Student: The target is an ArsR family transcriptional regulator from Rathayibacter. Where does the nanobody sit on it?

Target: MSEYVRPANLTEALDRAIDVLGNRVKVAALLALQEGGATGTELAARLGVSQVLVRYHLVALERLGILTVEPPRSEVDVRRRYFHVDRSALACLVDALNVVLSNTSTEMLPIGGASRTSGLGRADRPAR

Starting nanobody: QVQLQESGGGLVQPGGSLRLSCAASGDTSNVFSVGWYRQAPGHQRELVAVKIVGSSPRYTESVKGRFTISRDNARKMVYLQMNSLKPEDTAVYYCNAEGFSDDDDNFEAISYWGQGTQVTVSS

Folding the sequences together gives this model.
Amino acid sequence: MSEYVRPANLTEALDRAIDVLGNRVKVAALLALQEGGATGTELAARLGVSQVLVRYHLVALERLGILTVEPPRSEVDVRRRYFHVDRSALACLVDALNVVLSNTSTEMLPIGGASRTSGLGRADRPAR
Amino acid sequence: QVQLQESGGGLVQPGGSLRLSCAASGDTSNVFSVGWYRQAPGHQRELVAVKIVGSSPRYTESVKGRFTISRDNARKMVYLQMNSLKPEDTAVYYCNAEGFSDDDDNFEAISYWGQGTQVTVSS
């Protein structure tokens, strides 16, 4: 199913990061969950958005592995589930955006005379 | 529970237009997605158009620019306006909705389907 035109230079990881981190409700939910796990009802109240909207985004984040639920979905007869950030998964998502900074390595730029910025910001040698 | 019923299918010539309607009944307060799918004989059901809460409508590439999904929340109606119809658009068209269960904070997504309406584009 091709619902979006995806520019050719986007990897799947980068596209996923944009879908998550470019969405206000998803980001607001992630910020609220920094304080600990919460239910969909608690998050809807904190964010001031409808329960249906927050539920959609929570399930989307869970399906991507960015959130986990307690108790897990495998456990039955549950009356409520708390959403938690998987911090390792979130860190990987954020790291996918680092390519935008053109930082693909820790290689040093030549010191001093090898390159000129627009002439005015004298970046001394980068820290190593 | 949500029940969906399509209407508006029929026979139309290439280049013609048709408007499909989908009437929803029941409690639609938890519906987060409405859409249209189609299935030609011998093929799997494929997405045509979808509208998810908070987002712009999305379309499969072959119908982009020709089809428009719209929603009338007061009447609980979903529409698919189909313009510039082609023989390859011939299929049974199904209305779809997705919503959450009424469980408190143990919600799950539930998918609802209509029975389908035939669209035939032939000269």

Tutor: On a helix carrying the target's Leu53, Arg55, Tyr56 and Val59, and on nearby arginine-rich loops. Numbering is sequential along each chain, without an antibody scheme. All structures and binding effects here are computed estimates that experiments would need to confirm.

Student: In the first round, does Ile52Val loosen the binder's hold?

Tutor: No, the predicted hold is about the same. Either side chain at this CDR2 position rests against target Tyr56, so the extra carbon seems dispensable. The starting design remains the running best.

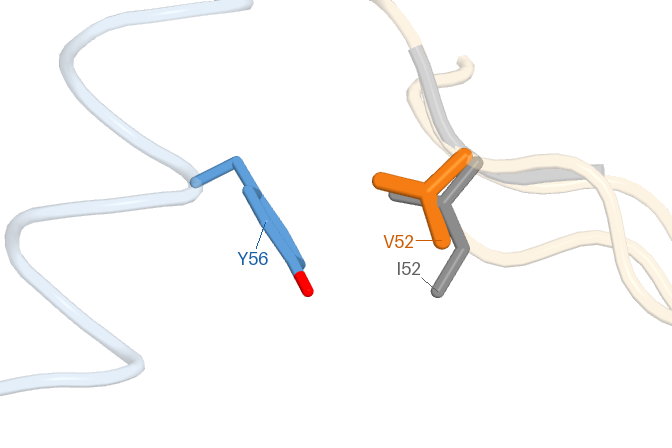
Ile52Val beside target Tyr56, with the old side chain gray, the new one orange and target residues blue. Each close-up shows one of several predicted models, with close polar atoms joined by dashes; the text goes by what most predictions agree on, which may be fewer bonds.

Student: How does Val53Ile + Phe107Tyr alter the interaction?

Tutor: It is predicted to be enhanced, making this the running best. In CDR2, Ile53 keeps valine's contact with target Leu53. In CDR3, Tyr107 still lies against target Arg55, Val59 and Phe83, and adds hydrogen bonds to the Gly40 and Arg81 backbone. Its hydroxyl plausibly helps, though the mutations' effects cannot be separated.

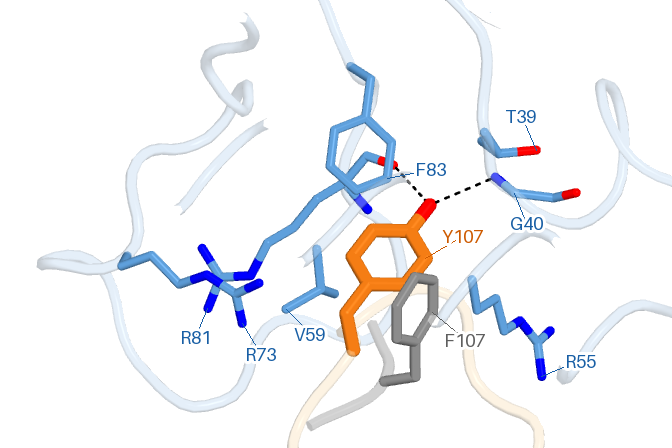
Phe107Tyr among target Gly40, Arg55, Val59, Arg81 and Phe83.

Student: Is the Phe100Leu variant a weaker or stronger partner?

Tutor: Much weaker, the predictions suggest. This CDR3 ring spans target Val52, Arg55, Tyr56 and Val59, whereas leucine reaches only Arg55 and Val59. The binder shifts and CDR2 loses its contacts with target Leu53 and Tyr56, so the broad ring probably helps seat it.

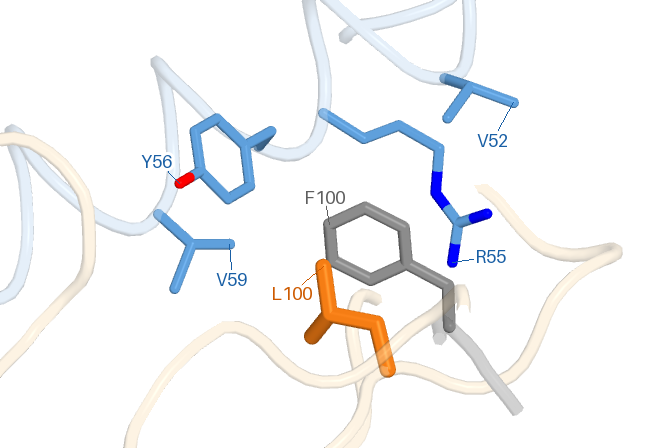
Phe100Leu with target Val52, Arg55, Tyr56 and Val59.

Student: Does Ile53Glu make a worse binder than the running best?

Tutor: Yes, its computed binding is far worse. Ile53 touches target Leu53, and a charged carboxylate likely suits that oily surface poorly. The variant cannot be placed reliably, so its new contacts are unknown.

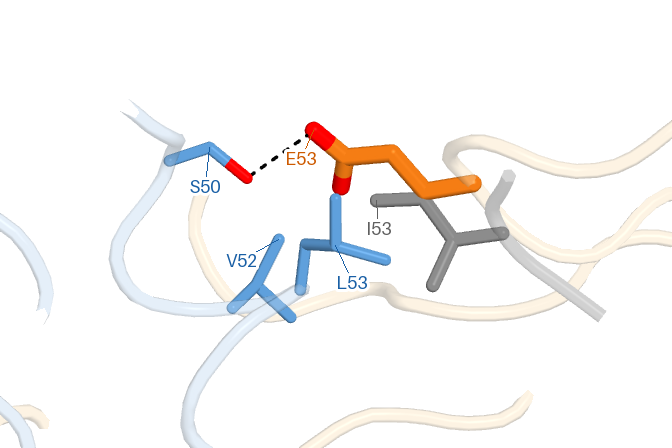
Ile53Glu near target Ser50, Val52 and Leu53.

Student: What is the expected outcome of Asp102Gln + Tyr107Gln?

Tutor: Binding is expected to be greatly impaired. Position 102 in CDR3 only grazes target Arg55 either way. Gln107 gives up tyrosine's packing and hydrogen bonds and merely brushes target Arg73. Losing the ring is the likelier cause, though it is not tested alone.

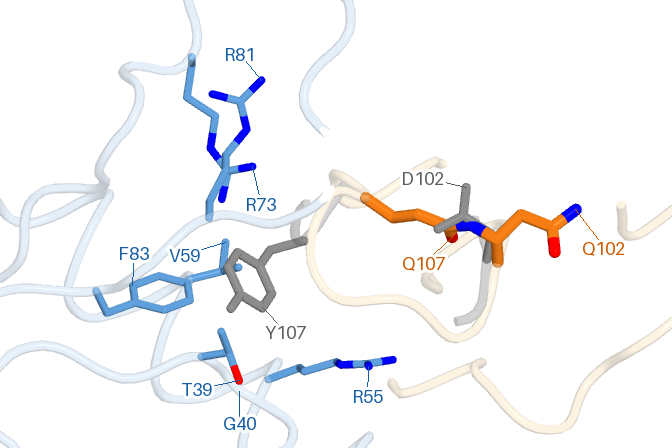
Asp102Gln + Tyr107Gln with target Gly40, Arg55, Arg73 and Phe83.

Student: Does Phe32Tyr + Asn106Pro reduce the hold?

Tutor: Yes, the predicted hold drops sharply, and no trustworthy arrangement emerges. Beforehand, Phe32 in CDR1 meets target Tyr56, and the backbone of Asn106 in CDR3 hydrogen-bonds to target Arg73. Proline might distort the loop, or the added hydroxyl might fit badly.

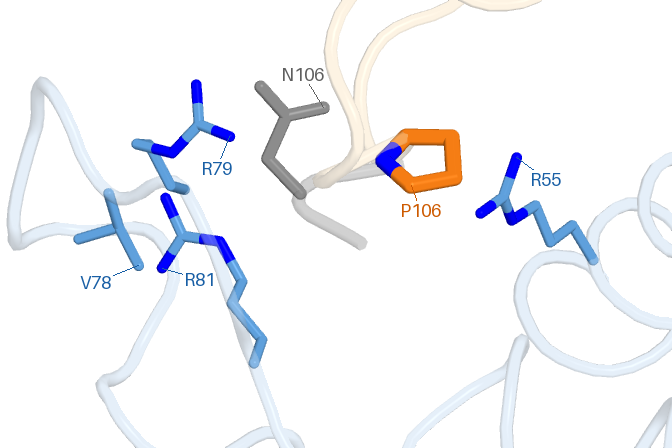
Asn106Pro, laid onto the earlier design's pose, near target Arg55, Val78, Arg79 and Arg81.

Student: What does Glu108Asp do to the interaction?

Tutor: It enhances the modelled interaction and joins the running best. Glutamate at this CDR3 position hardly touches target Arg73, while aspartate forms a salt bridge with it. The shorter side chain seems to place its charge better, even though binder Asp104 loses its bridge to target Arg79.

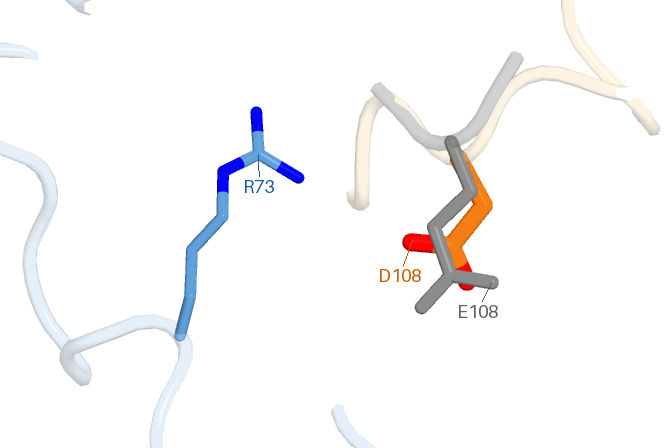
Glu108Asp beside target Arg73.

Student: Is Pro57Asn a weaker or stronger partner?

Tutor: Weaker, by prediction. Neither residue at this CDR2 position steadily contacts the target, so direct contacts do not explain it. The binder shifts, however, and Ile52, Ile53 and Phe100 lose contacts on the target helix. Proline's rigidity may support the loop's shape.

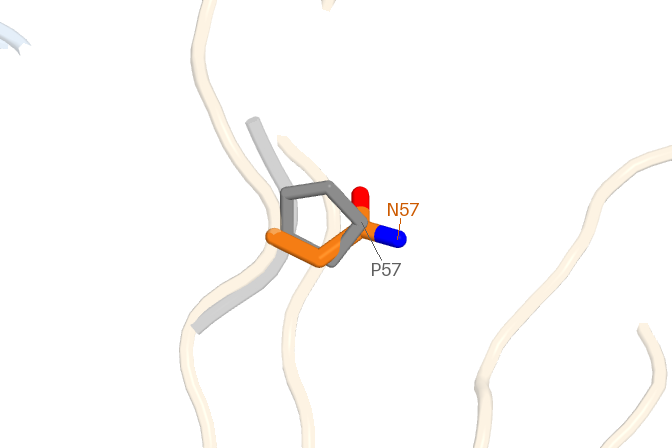
Pro57Asn, with the old binder laid onto the new pose and no target residue close enough to draw.

Student: Is the binder worse after Tyr107His + Asp108Asn?

Tutor: Yes, it is predicted to bind worse. His107 keeps target Arg55 and Phe83 but loses Val59 and the bonds to the Gly40 and Arg81 backbone. Neutral Asn108 trades the salt bridge for hydrogen bonds to target Arg73 and Arg81, and the pose moves. Either mutation could be costly.

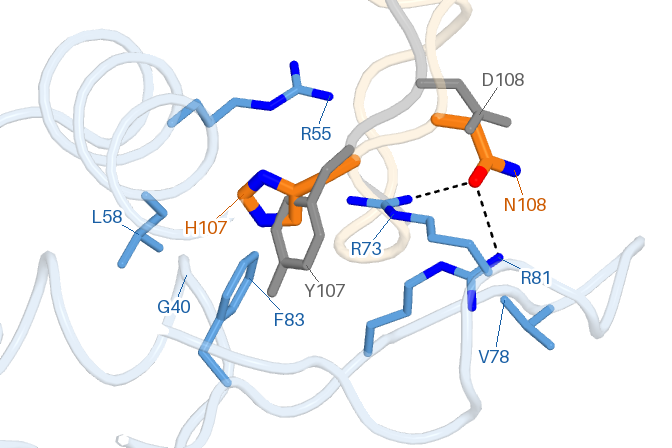
Tyr107His + Asp108Asn with target Arg55, Arg73, Arg81 and Phe83.

Student: What should we expect from Asp104Glu + Tyr107Asn?

Tutor: Predicted binding is greatly impaired. Position 104 in CDR3 leans on target Arg79 with either acid. Asn107 still meets target Arg55 and Phe83, but no longer Gly40, Val59 or Arg81, suggesting it is too small to replace the ring.

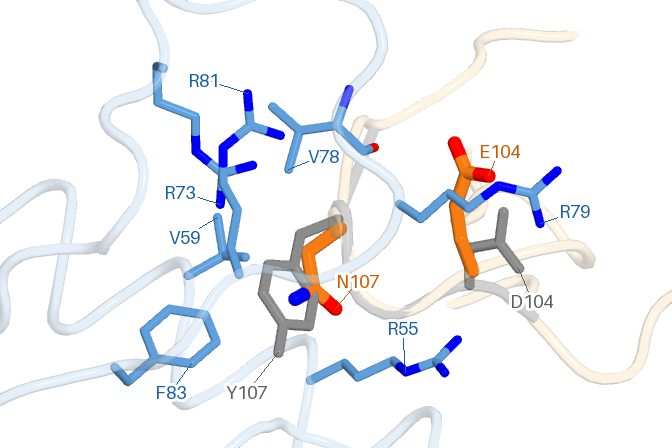
Asp104Glu + Tyr107Asn with target Arg55, Val59, Arg79 and Phe83.

Student: How does Asn106Ser + Ala109Val change the interaction?

Tutor: The computed interaction is enhanced, and both CDR3 mutations enter the running best. Position 106 exchanges a backbone hydrogen bond to target Arg73 for ones to Arg79 and Arg81. Val109 just grazes target Arg63, where alanine has no steady contact. Binder Asp103 gains a salt bridge to target Arg55, and framework Lys64 bonds to the backbone of target Tyr4. The loop may settle better, through either mutation or both.

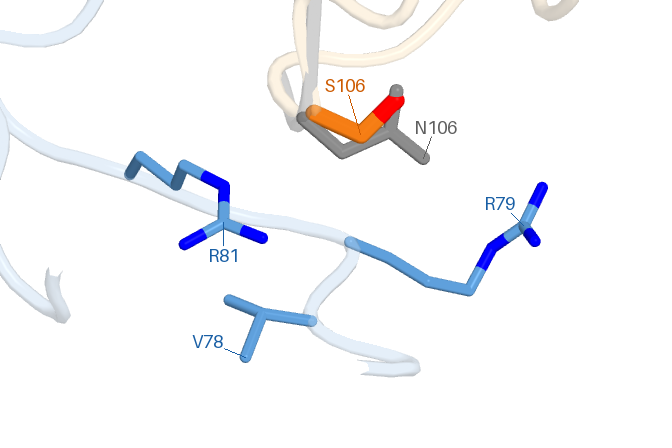
Asn106Ser beside target Val78, Arg79 and Arg81.

Student: Is Asp102Glu + Tyr107Leu a weaker or stronger partner?

Tutor: Weaker, as modelled. Asp102 now has a salt bridge to target Arg79, which Glu102 loses, only brushing Arg55. Leu107 nestles against target Arg55, Leu58, Val59 and Phe83 but cannot make tyrosine's side-chain hydrogen bonds, and the binder shifts. Both polar losses may matter.

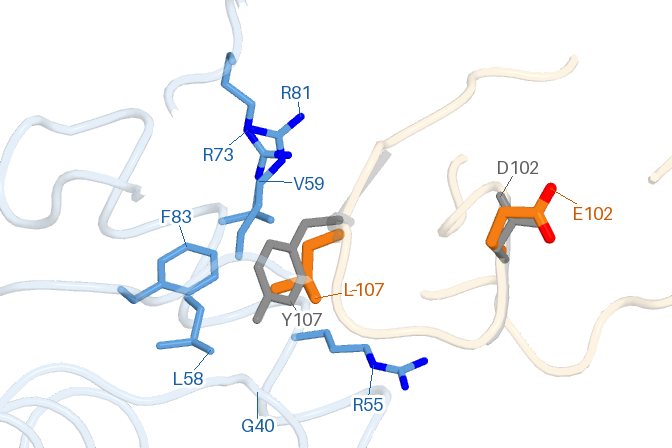
Asp102Glu + Tyr107Leu with target Arg55, Leu58, Val59 and Phe83.

Student: Does Asp104Glu + Tyr107Asp bind worse than the running best?

Tutor: Yes, far worse in the predictions, with no dependable pose to inspect. Beforehand, Asp104 pairs with target Arg79 and Tyr107 lies against target Val59 and Phe83. A small charged residue probably suits that partly hydrophobic pocket badly, despite the arginines around it.

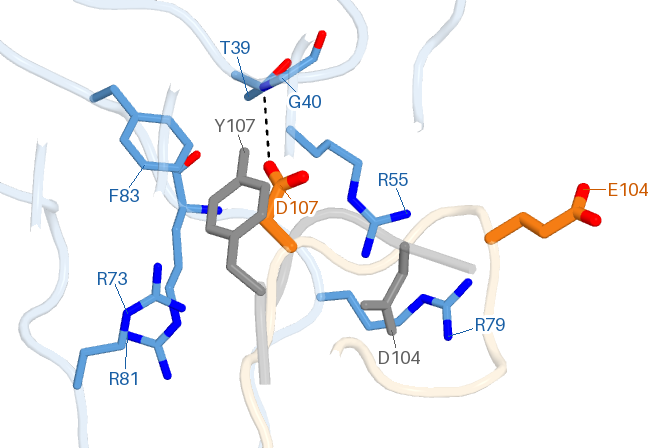
Asp104Glu + Tyr107Asp with target Arg55, Arg79, Arg81 and Phe83.

Student: What is the expected outcome of Phe32Ala?

Tutor: A large loss of predicted binding. Alanine still touches target Tyr56 but offers much less surface than the ring, and binder Tyr107 loses contact with target Val59. Bulk here may support the neighbouring packing too.

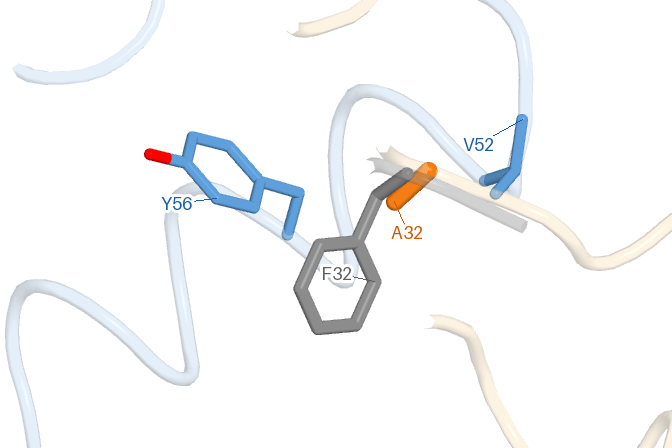
Phe32Ala near target Val52 and Tyr56.

Student: Does Asp104Tyr + Tyr107Phe reduce the hold?

Tutor: Yes, the modelled hold is greatly reduced. Tyr104 rests on target Arg55 but forfeits the salt bridge to Arg79. Phe107 stays in the pocket without the bonds to the target's Gly40 and Arg81 backbone. Binder Asp103 and Asp108 also lose their salt bridges, so the missing hydroxyl need not be the whole explanation.

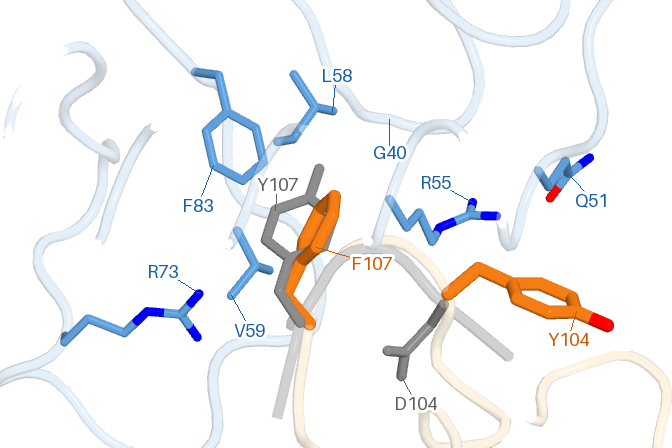
Asp104Tyr + Tyr107Phe with target Gly40, Arg55, Val59, Arg73 and Phe83.

Student: Which design comes out best overall?

Tutor: The one carrying Val53Ile + Asn106Ser + Phe107Tyr + Glu108Asp + Ala109Val. It is predicted to bind far better than the start, with a confidently modelled interface.

Final nanobody: QVQLQESGGGLVQPGGSLRLSCAASGDTSNVFSVGWYRQAPGHQRELVAVKIIGSSPRYTESVKGRFTISRDNARKMVYLQMNSLKPEDTAVYYCNAEGFSDDDDSYDVISYWGQGTQVTVSS

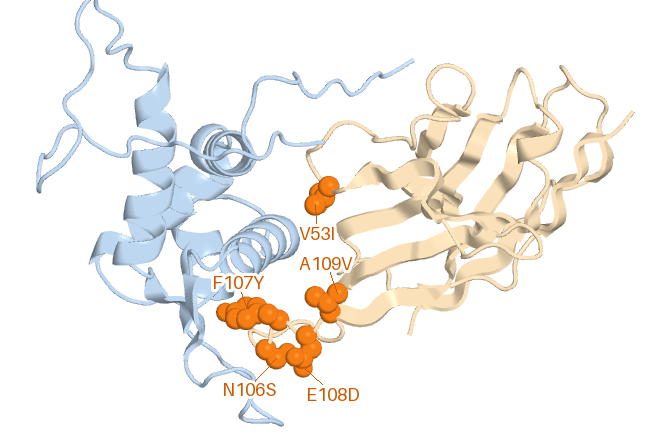
The final complex, with the target pale blue, the binder pale orange and side chains that differ from the start as orange spheres.

Student: So what does this target want from a binder?

Tutor: The predictions favor hydrophobic side chains against its helix: phenylalanine at binder positions 32 and 100, isoleucine or valine at 52, and a nonpolar residue such as isoleucine at 53. At 107 they favor tyrosine, which combines ring packing with hydrogen bonds to the target backbone.

Around that, they favor an acidic CDR3, with the aspartates at 102 to 105 and 108 pairing with target Arg55, Arg79 and Arg73. Length matters as well as charge, since aspartate outperforms glutamate at 108. Binder Ser106 and Val109 are favored as a pair.

They argue against shrinking the binder's rings at 32 and 100, putting an acid at 53, or swapping Pro57 for asparagine. Every variant replacing Tyr107 also fares worse, though each carries a second mutation.